# Mutational analysis of a minibinder against a Nostocales AAA family ATPase

Target, an AAA family ATPase from Nostocales: MTNFFALRETYEAYGLPWKRGILFIGSPGNGKTHAVKALINKMQQPCLYVKSFKSEYSNPHHNIRQVFREARQSAPCILVLEDLDSLVEQENRSFFLNELDGFAANLGIVILATTNHPDRIDAAILERPSRFDRKYYFELPTLAERIAYINLWNDKFKPTMRLSEATISQIAEMTNGFSFAYLKELFVSSMMLWMQGMEPGGMDKSIISLVAVLRQQMSSATGENTAAVSTA

Starting binder: ETLFELAEEILQLYLDNDDDDDDDFDGDDDDGRFFQMDYDGKDIDVYVLDFDKENRRLELYIHSSNDNDGDPFEIYLIVFLPNL

The predicted pose of the binder on its target:
Amino acid sequence: MTNFFALRETYEAYGLPWKRGILFIGSPGNGKTHAVKALINKMQQPCLYVKSFKSEYSNPHHNIRQVFREARQSAPCILVLEDLDSLVEQENRSFFLNELDGFAANLGIVILATTNHPDRIDAAILERPSRFDRKYYFELPTLAERIAYINLWNDKFKPTMRLSEATISQIAEMTNGFSFAYLKELFVSSMMLWMQGMEPGGMDKSIISLVAVLRQQMSSATGENTAAVSTA
Amino acid sequence: ETLFELAEEILQLYLDNDDDDDDDFDGDDDDGRFFQMDYDGKDIDVYVLDFDKENRRLELYIHSSNDNDGDPFEIYLIVFLPNL
């Protein structure tokens, strides 16, 4: 990734178009935005971050066209399209696809896009490698990944704060469906609660007690994307 | 010329004024947040909504200044410029 901008001559020598589209897919709170920001900082190229193609006083396709014109004029650069399913709506879809398909015109542009809702994105975007040639999935942590994350925190704790193996197993099971962001909040909130008494073994009680609290907060904060579970 | 070139000039302008006196920059010309660039014969208005000098970030609102033929645009963008 970070060498893309230095590889123009190599791409041309092998007859490859010098462009790249990267799509980050997954639930909220799984590090997509962090990955985008880290890539922007690492690539050391100018970056256009698009907040919206919508406006009250202009045609959305003119806005899309202008963004791509500016990126093309300023290549090599990065174009960021976070929350792609919100940026691309029914009325502007065909114009957006046309600008993505600008094969020779988009040379030197790395497009970074994210979506929380791949099911809302037009299949023509997802299924055509020429548009997004790399797709990275940021899925919810598996049981094994939650155990590893819990151990990462626990290994840094002083002995008076360390969780028992039984507690680690228990909270790993209880946090099914938590994003890494909610797992982090679980630990932060539990440490703050534990600091009120600072008793050896008290961290086990604190973290177990807060799982239900955070699960409820998670349902309330993400009500629109928890249609399968948390209503009621 | 390009939006990135303009953005670099804007950030440098804000850095220079921050070193001396922020009040002189903000108060003296009334144009500290509004800029124009010419793009294929169109004037494009560029309005700085927010900035972060340390992270070399500008939050911009841009629009066509005067569009006689039905190609108006208005876009909210964030520009990040590399550290050189």

All structures and effects on binding described here come from computation, not from experiment.

## 1. p.Gly70Asp/p.Ile75Leu

In the starting binder, loop residue Gly70 grazes target His62, while Ile75, on the fourth strand, rests against target helix residues Asn63, Gln66 and Val67. With both mutations, modelled binding rises, and the variant becomes the incumbent. Asp70 and Leu75 keep the same partners. Leucine may fit the helix surface better, but the contacts neither explain the gain nor assign it to one mutation.

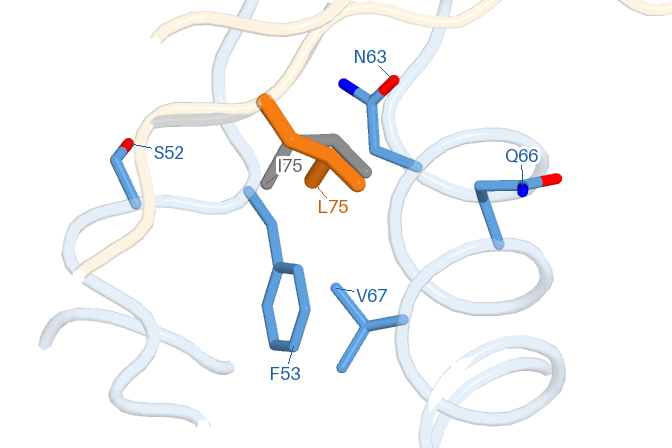
Close-up of p.Ile75Leu with target Asn63, Gln66 and Val67; in all close-ups the old side chain is gray, the new one orange and target residues blue. Here and below, any dashes link polar atoms that lie close in one sampled model; the text counts only contacts that most of the models share.

## 2. p.Glu74Leu/p.Pro82Gln

Binder Glu74, on the fourth strand, lies against target loop residues Ser55 and Tyr57 and hydrogen-bonds to the backbone of Glu56. Binder Pro82 covers target Gln44, Gln45 and Pro46. Predicted binding is far below that of the incumbent, which is retained. Leu74 keeps its main-chain hydrogen bonds but loses Glu56 and Tyr57, and Gln82 reaches only Pro46. Either the missing carboxylate or the loss of proline's rigid packing surface could be responsible.

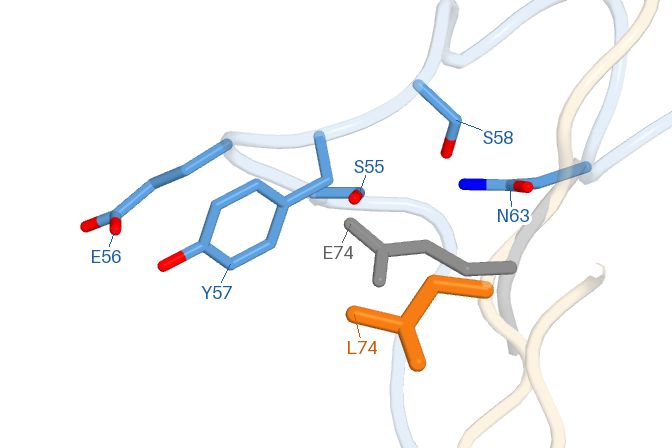
p.Glu74Leu beside target residues Ser55 to Ser58 and Asn63.

## 3. p.Phe4Tyr

Phe4, on the binder's first helix, nestles among target Pro46, Cys47, Leu48, Ser74 and Cys77. If tyrosine is introduced here, binding is expected to weaken sharply, so the incumbent stands. Tyr4 touches only Pro46. This largely nonpolar pocket probably offers neither room nor a suitable partner for the added hydroxyl, displacing the ring.

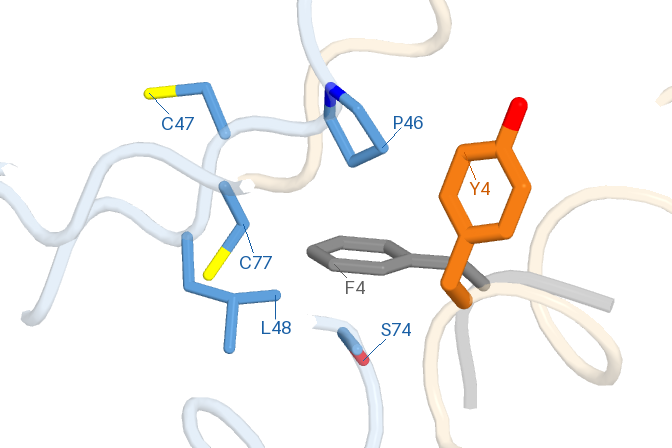
p.Phe4Tyr with target Pro46, Cys47, Leu48, Ser74 and Cys77.

## 4. p.Tyr76Gln

Binder Tyr76, on the fourth strand, pairs backbone to backbone with target Lys51 and also packs against it. All told, the variant is predicted to bind about as well as the incumbent, and it is not adopted. Gln76 preserves both interactions, although binder Pro72 loses touch with target Ser58. The aromatic ring appears dispensable when another long side chain with a polar tip replaces it.

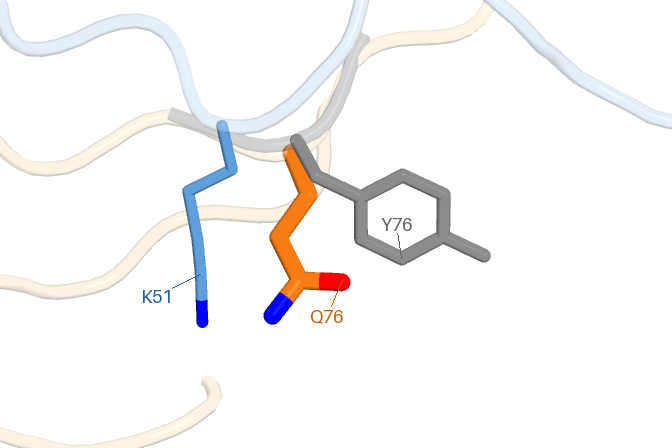
p.Tyr76Gln next to target Lys51.

## 5. p.Ile44Arg/p.Glu74Lys

Ile44, on the binder's second strand, only brushes target Gln66, while binder Glu74 engages the target's Ser55–Ser58 loop. In the model, this pair seems to hurt binding severely, and the incumbent is kept. Arg44 forms a salt bridge with target Glu70. Lys74 lies against target Tyr57 and Ser58, but its hydrogen bonds to Glu56 and Ser58 are gone. Lysine cannot accept hydrogen bonds from backbone amides as glutamate can, a loss that may outweigh the new salt bridge.

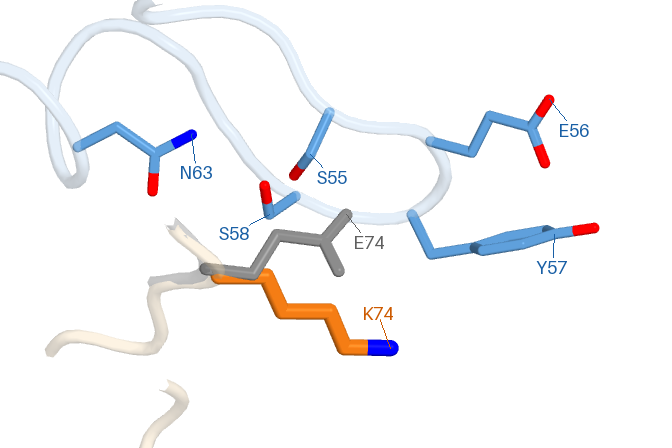
p.Glu74Lys at the target's Ser55–Ser58 loop and Asn63.

## 6. p.Leu3Tyr/p.Leu75Glu

Binder helix residue Leu3 makes glancing contact with target Leu48 and Glu70, and binder Leu75 sits on target Asn63, Gln66 and Val67. Modelled binding drops steeply with these mutations, leaving the incumbent in place. No reliable bound arrangement emerges, so new contacts cannot be assigned. Burying a charge against target Val67 is a plausible cost, though the bulkier Tyr3 may also contribute.

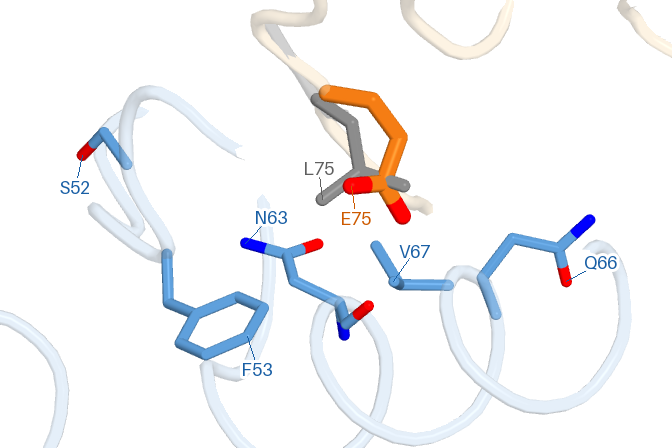
p.Leu75Glu with target Ser52, Phe53, Asn63, Gln66 and Val67.

## 7. p.Thr2Ser/p.Phe4Tyr/p.Glu74Trp

Binder Thr2 touches target Gln73, Phe4 fills the pocket beside target Leu48, and Glu74 holds the target's Ser55–Ser58 loop. Predicted binding is far lower than for the incumbent, and the variant is discarded. Its placement on the target is too uncertain to read. p.Phe4Tyr is very unfavorable alone and could suffice, while a large indole at position 74 cannot reproduce a carboxylate's hydrogen bonding.

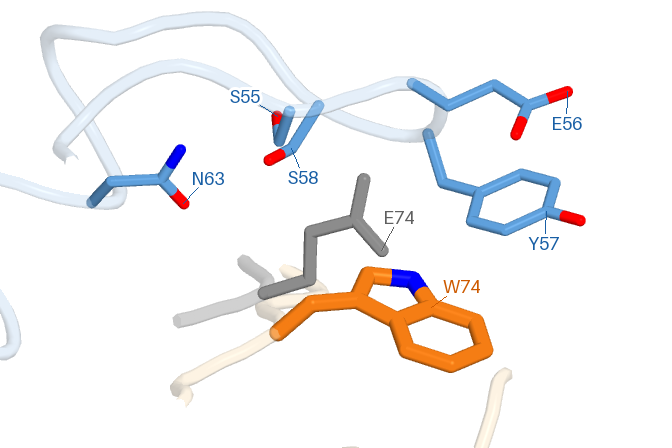
p.Glu74Trp, laid onto the earlier design's pose, with target Ser55 to Ser58 and Asn63.

## 8. p.Val79Ile

Val79, on the binder's fourth strand, scarcely reaches target strand residues Cys47 and Leu48. With isoleucine here, binding is expected to improve, and this variant is the new incumbent. Ile79 packs against Leu48, suggesting that the extra carbon closes a gap while retaining the β-branching that suits a strand.

Other contacts shift too. Binder Tyr39 trades packing on target Arg69 and Gln73 for hydrogen bonds to Gln66 and Glu70. Binder Glu74 gains a hydrogen bond to the backbone of target Ser58, and binder Leu75 loses contact with target Val67.

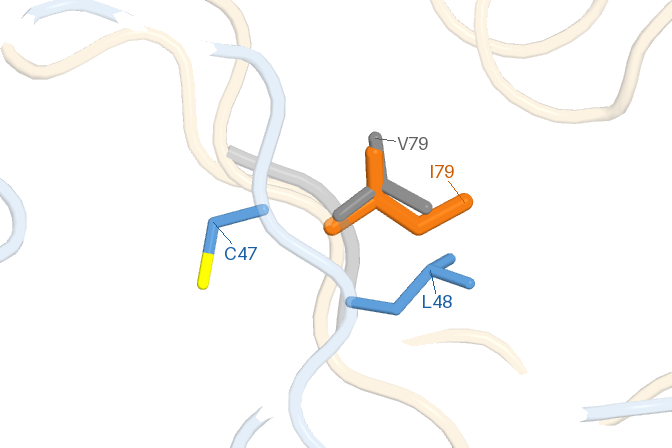
p.Val79Ile beside target Cys47 and Leu48.

## 9. p.Phe4Tyr/p.Tyr61Thr/p.Ile79Val

Binder Phe4 contacts target Pro46, Cys47, Leu48 and Ser74, and binder Ile79 also meets Leu48. Tyr61, on the binder's third strand, has no persistent target partner. Overall, the variant binds far more weakly in the model and is set aside. Tyr4 again reaches only Pro46, Val79 barely meets the target, and Thr61 stays clear of it. Binder Glu59 also loses its salt bridge to target Lys51. The isolated results at positions 4 and 79 could account for the decline without any effect of Thr61.

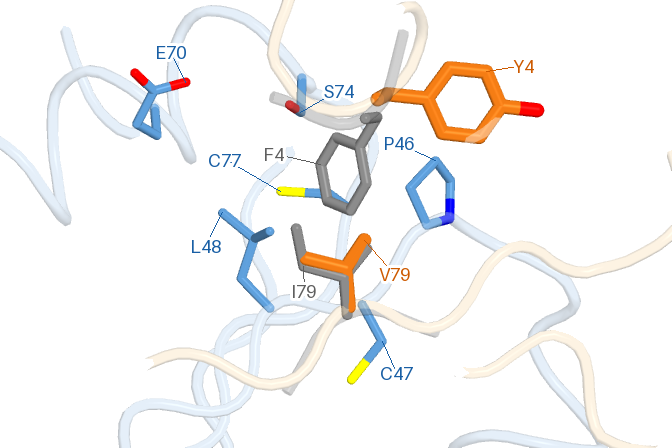
p.Phe4Tyr and p.Ile79Val with target Pro46, Cys47, Leu48, Glu70, Ser74 and Cys77.

## 10. p.Glu74Ile/p.Ile78Val

Binder Glu74 now hydrogen-bonds to the backbone of target Glu56, Tyr57 and Ser58. Binder Ile78 pairs with the backbone of target Tyr49 and packs on Tyr49 and Lys51. The prediction points to much poorer binding, and the incumbent remains. Val78 keeps its partners, whereas Ile74 touches target Ser55 and Tyr57 without hydrogen-bonding to the loop. The salt bridge from binder Glu59 to target Lys51 also disappears. Loss of the carboxylate at 74 is the likelier cause, though the smaller Val78 may add to it.

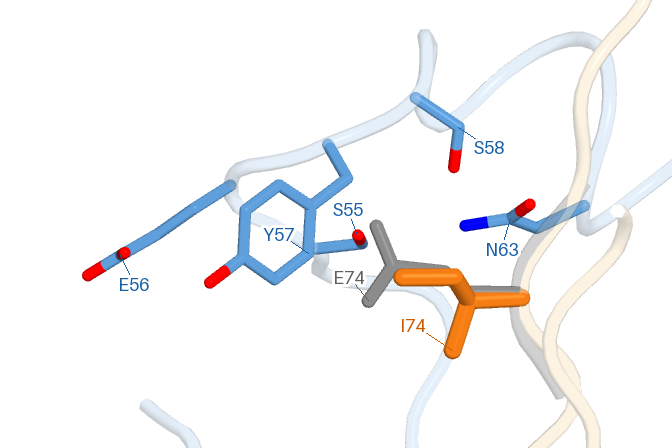
p.Glu74Ile against target Ser55 to Ser58 and Asn63.

## 11. p.Thr2Ser/p.Asp40Tyr/p.Leu77Phe

Binder Thr2 skims target Glu70, Gln73 and Ser74, and binder loop residue Asp40 skims target Gln66 and Arg69. Leu77, on the binder's fourth strand, packs on target Val50. Modelled binding falls with these mutations, so none is carried forward. Ser2 remains peripheral, Tyr40 packs and hydrogen-bonds with target Gln73, and Phe77 contacts target Leu48 in place of Val50. Binder Glu59 loses target Lys51, and binder Glu74 no longer packs on target Tyr57. The added aromatic bulk may disturb the fit, but no single mutation can be blamed.

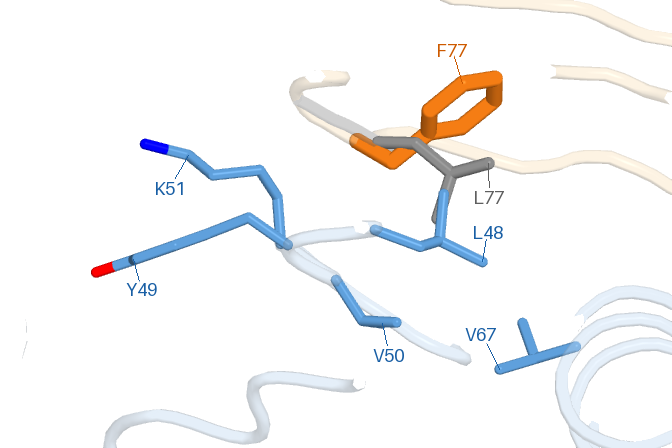
p.Leu77Phe with target Leu48 to Lys51 and Val67.

## 12. p.Tyr76Leu

In the current incumbent, binder Tyr76 pairs with the backbone of target Lys51 and leans on Ser52. Predicted binding is down with leucine, and tyrosine is retained. Leu76 keeps the backbone pairing and packs on Lys51, while binder Glu59 stops packing there. Binder Glu74 also loses its bond to the backbone of target Ser58. Since glutamine is tolerated, this polar stretch of the target may prefer a polar-tipped side chain to a branched hydrocarbon.

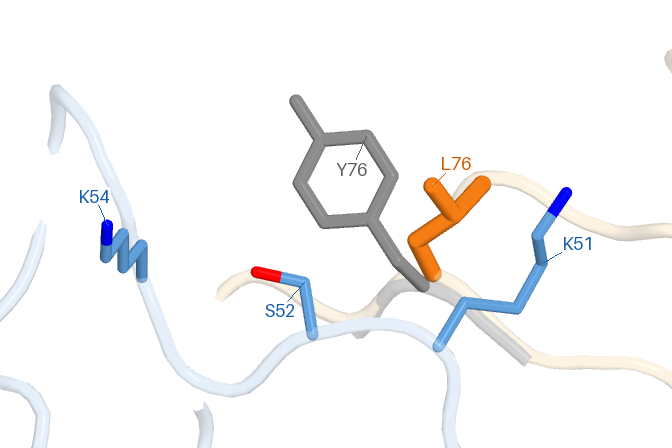
p.Tyr76Leu near target Lys51, Ser52 and Lys54.

## 13. p.Glu1Met

The binder's N-terminal Glu1 makes only marginal contact with target Gln73. If methionine replaces it, binding is expected to weaken, and the incumbent is unchanged. Met1 finds no lasting partner. Binder Tyr39 gains a hydrogen bond to target Gln73, while binder Glu74 loses one to the backbone of target Ser58. These indirect changes do not clearly explain the result, although an exposed terminus may suit a polar residue better.

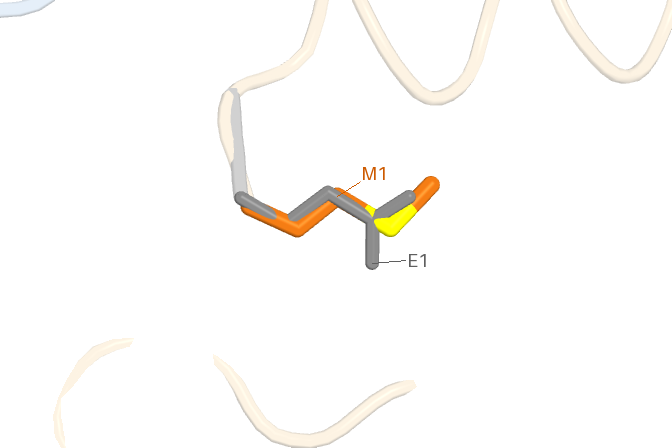
p.Glu1Met, with no target residue close enough to be drawn.

## 14. p.Leu3Ala/p.Glu74Gln

Binder Leu3 packs against target Glu70 and hydrogen-bonds to it through its own backbone, while binder Glu74 grips the backbone of target Glu56 to Ser58. Taken together, the mutations give far weaker predicted binding and are not kept. The model yields no dependable complex. Glutamine preserves glutamate's shape but not its charge, so the loop may need a true carboxylate. Lost packing at position 3 is an alternative explanation.

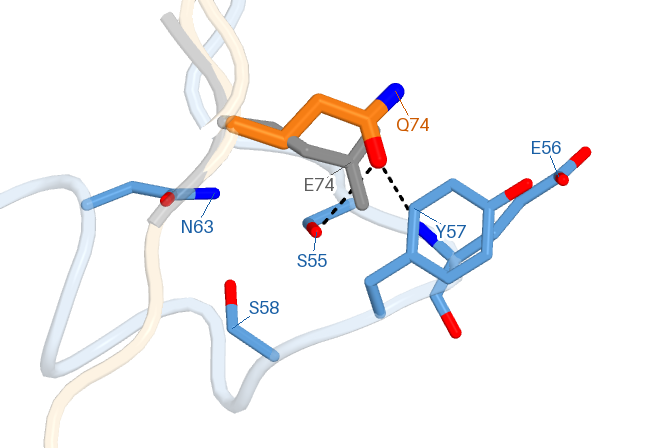
p.Glu74Gln with target Ser55 to Ser58 and Asn63.

## 15. p.Glu1Gln/p.Tyr61Glu/p.Leu77Val

Binder Glu1 grazes target Gln73, Tyr61 has no steady contact, and Leu77 rests on target Val50. In the model, this combination seems to help binding, and it replaces the incumbent. Neither Gln1 nor Glu61 engages the target consistently. Val77 packs on target Leu48, which binder Ile79 relinquishes, and binder Tyr76 gains target Lys54. Phe77 also reaches Leu48, in a less favorable variant, so that contact alone is unlikely to be the reason. A compact, strand-favoring valine may seat better, but its contribution is not isolated.

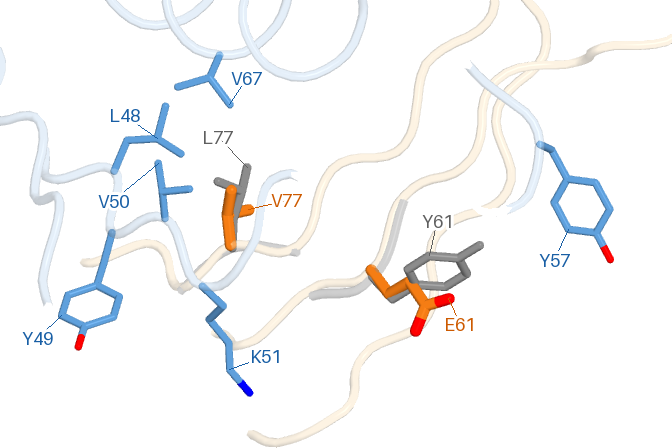
p.Leu77Val and p.Tyr61Glu with target Leu48 to Lys51, Tyr57 and Val67.

## Final design

The best design is variant 15, p.Glu1Gln/p.Tyr61Glu/p.Gly70Asp/p.Ile75Leu/p.Leu77Val/p.Val79Ile relative to the start. Its interface is modelled with confidence, and its predicted binding is far stronger than that of the starting binder.

Final binder: QTLFELAEEILQLYLDNDDDDDDDFDGDDDDGRFFQMDYDGKDIDVYVLDFDKENRRLELEIHSSNDNDDDPFELYVIIFLPNL

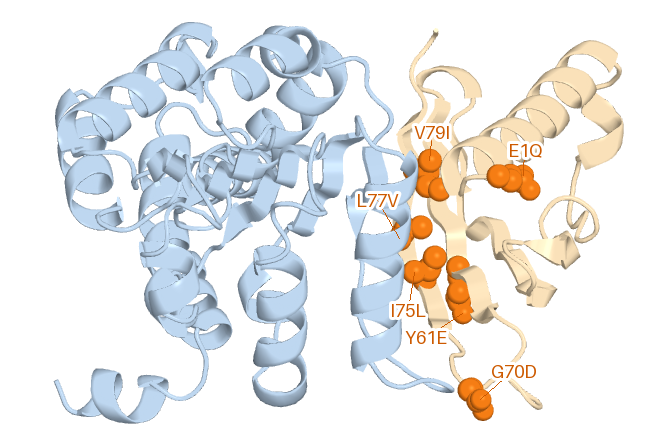
The whole final complex, with the target pale blue, the binder pale orange and side chains that differ from the start as orange spheres.

## What the predictions favor

The predictions favor a binder strand that pairs with the target's exposed strand, with binder residues 76, 78 and 80 bonding to the backbone of target Lys51, Tyr49 and Cys47. Along it, the preferred designs have aliphatic side chains at 75, 77, 78 and 79, and tyrosine or glutamine at 76. Binder Phe80 covers target Ile40 and Tyr49, and Pro82 covers target Gln44 to Pro46.

Two side chains appear especially important. Binder position 4 calls for phenylalanine in the pocket around target Leu48 and Cys77. Position 74 calls for glutamate against the backbone of target Glu56 to Ser58: every replacement tested fares far worse, though always alongside other mutations. In the final model, binder Glu59, Asp40 and Asp71 add salt bridges to target Lys51, Arg69 and Arg65, respectively.

The clearest substitution to avoid is tyrosine at binder position 4, followed by leucine at 76 and methionine at 1. Combined variants also caution against removing the carboxylate at 74, placing a charge at 75 or adding bulk at 77.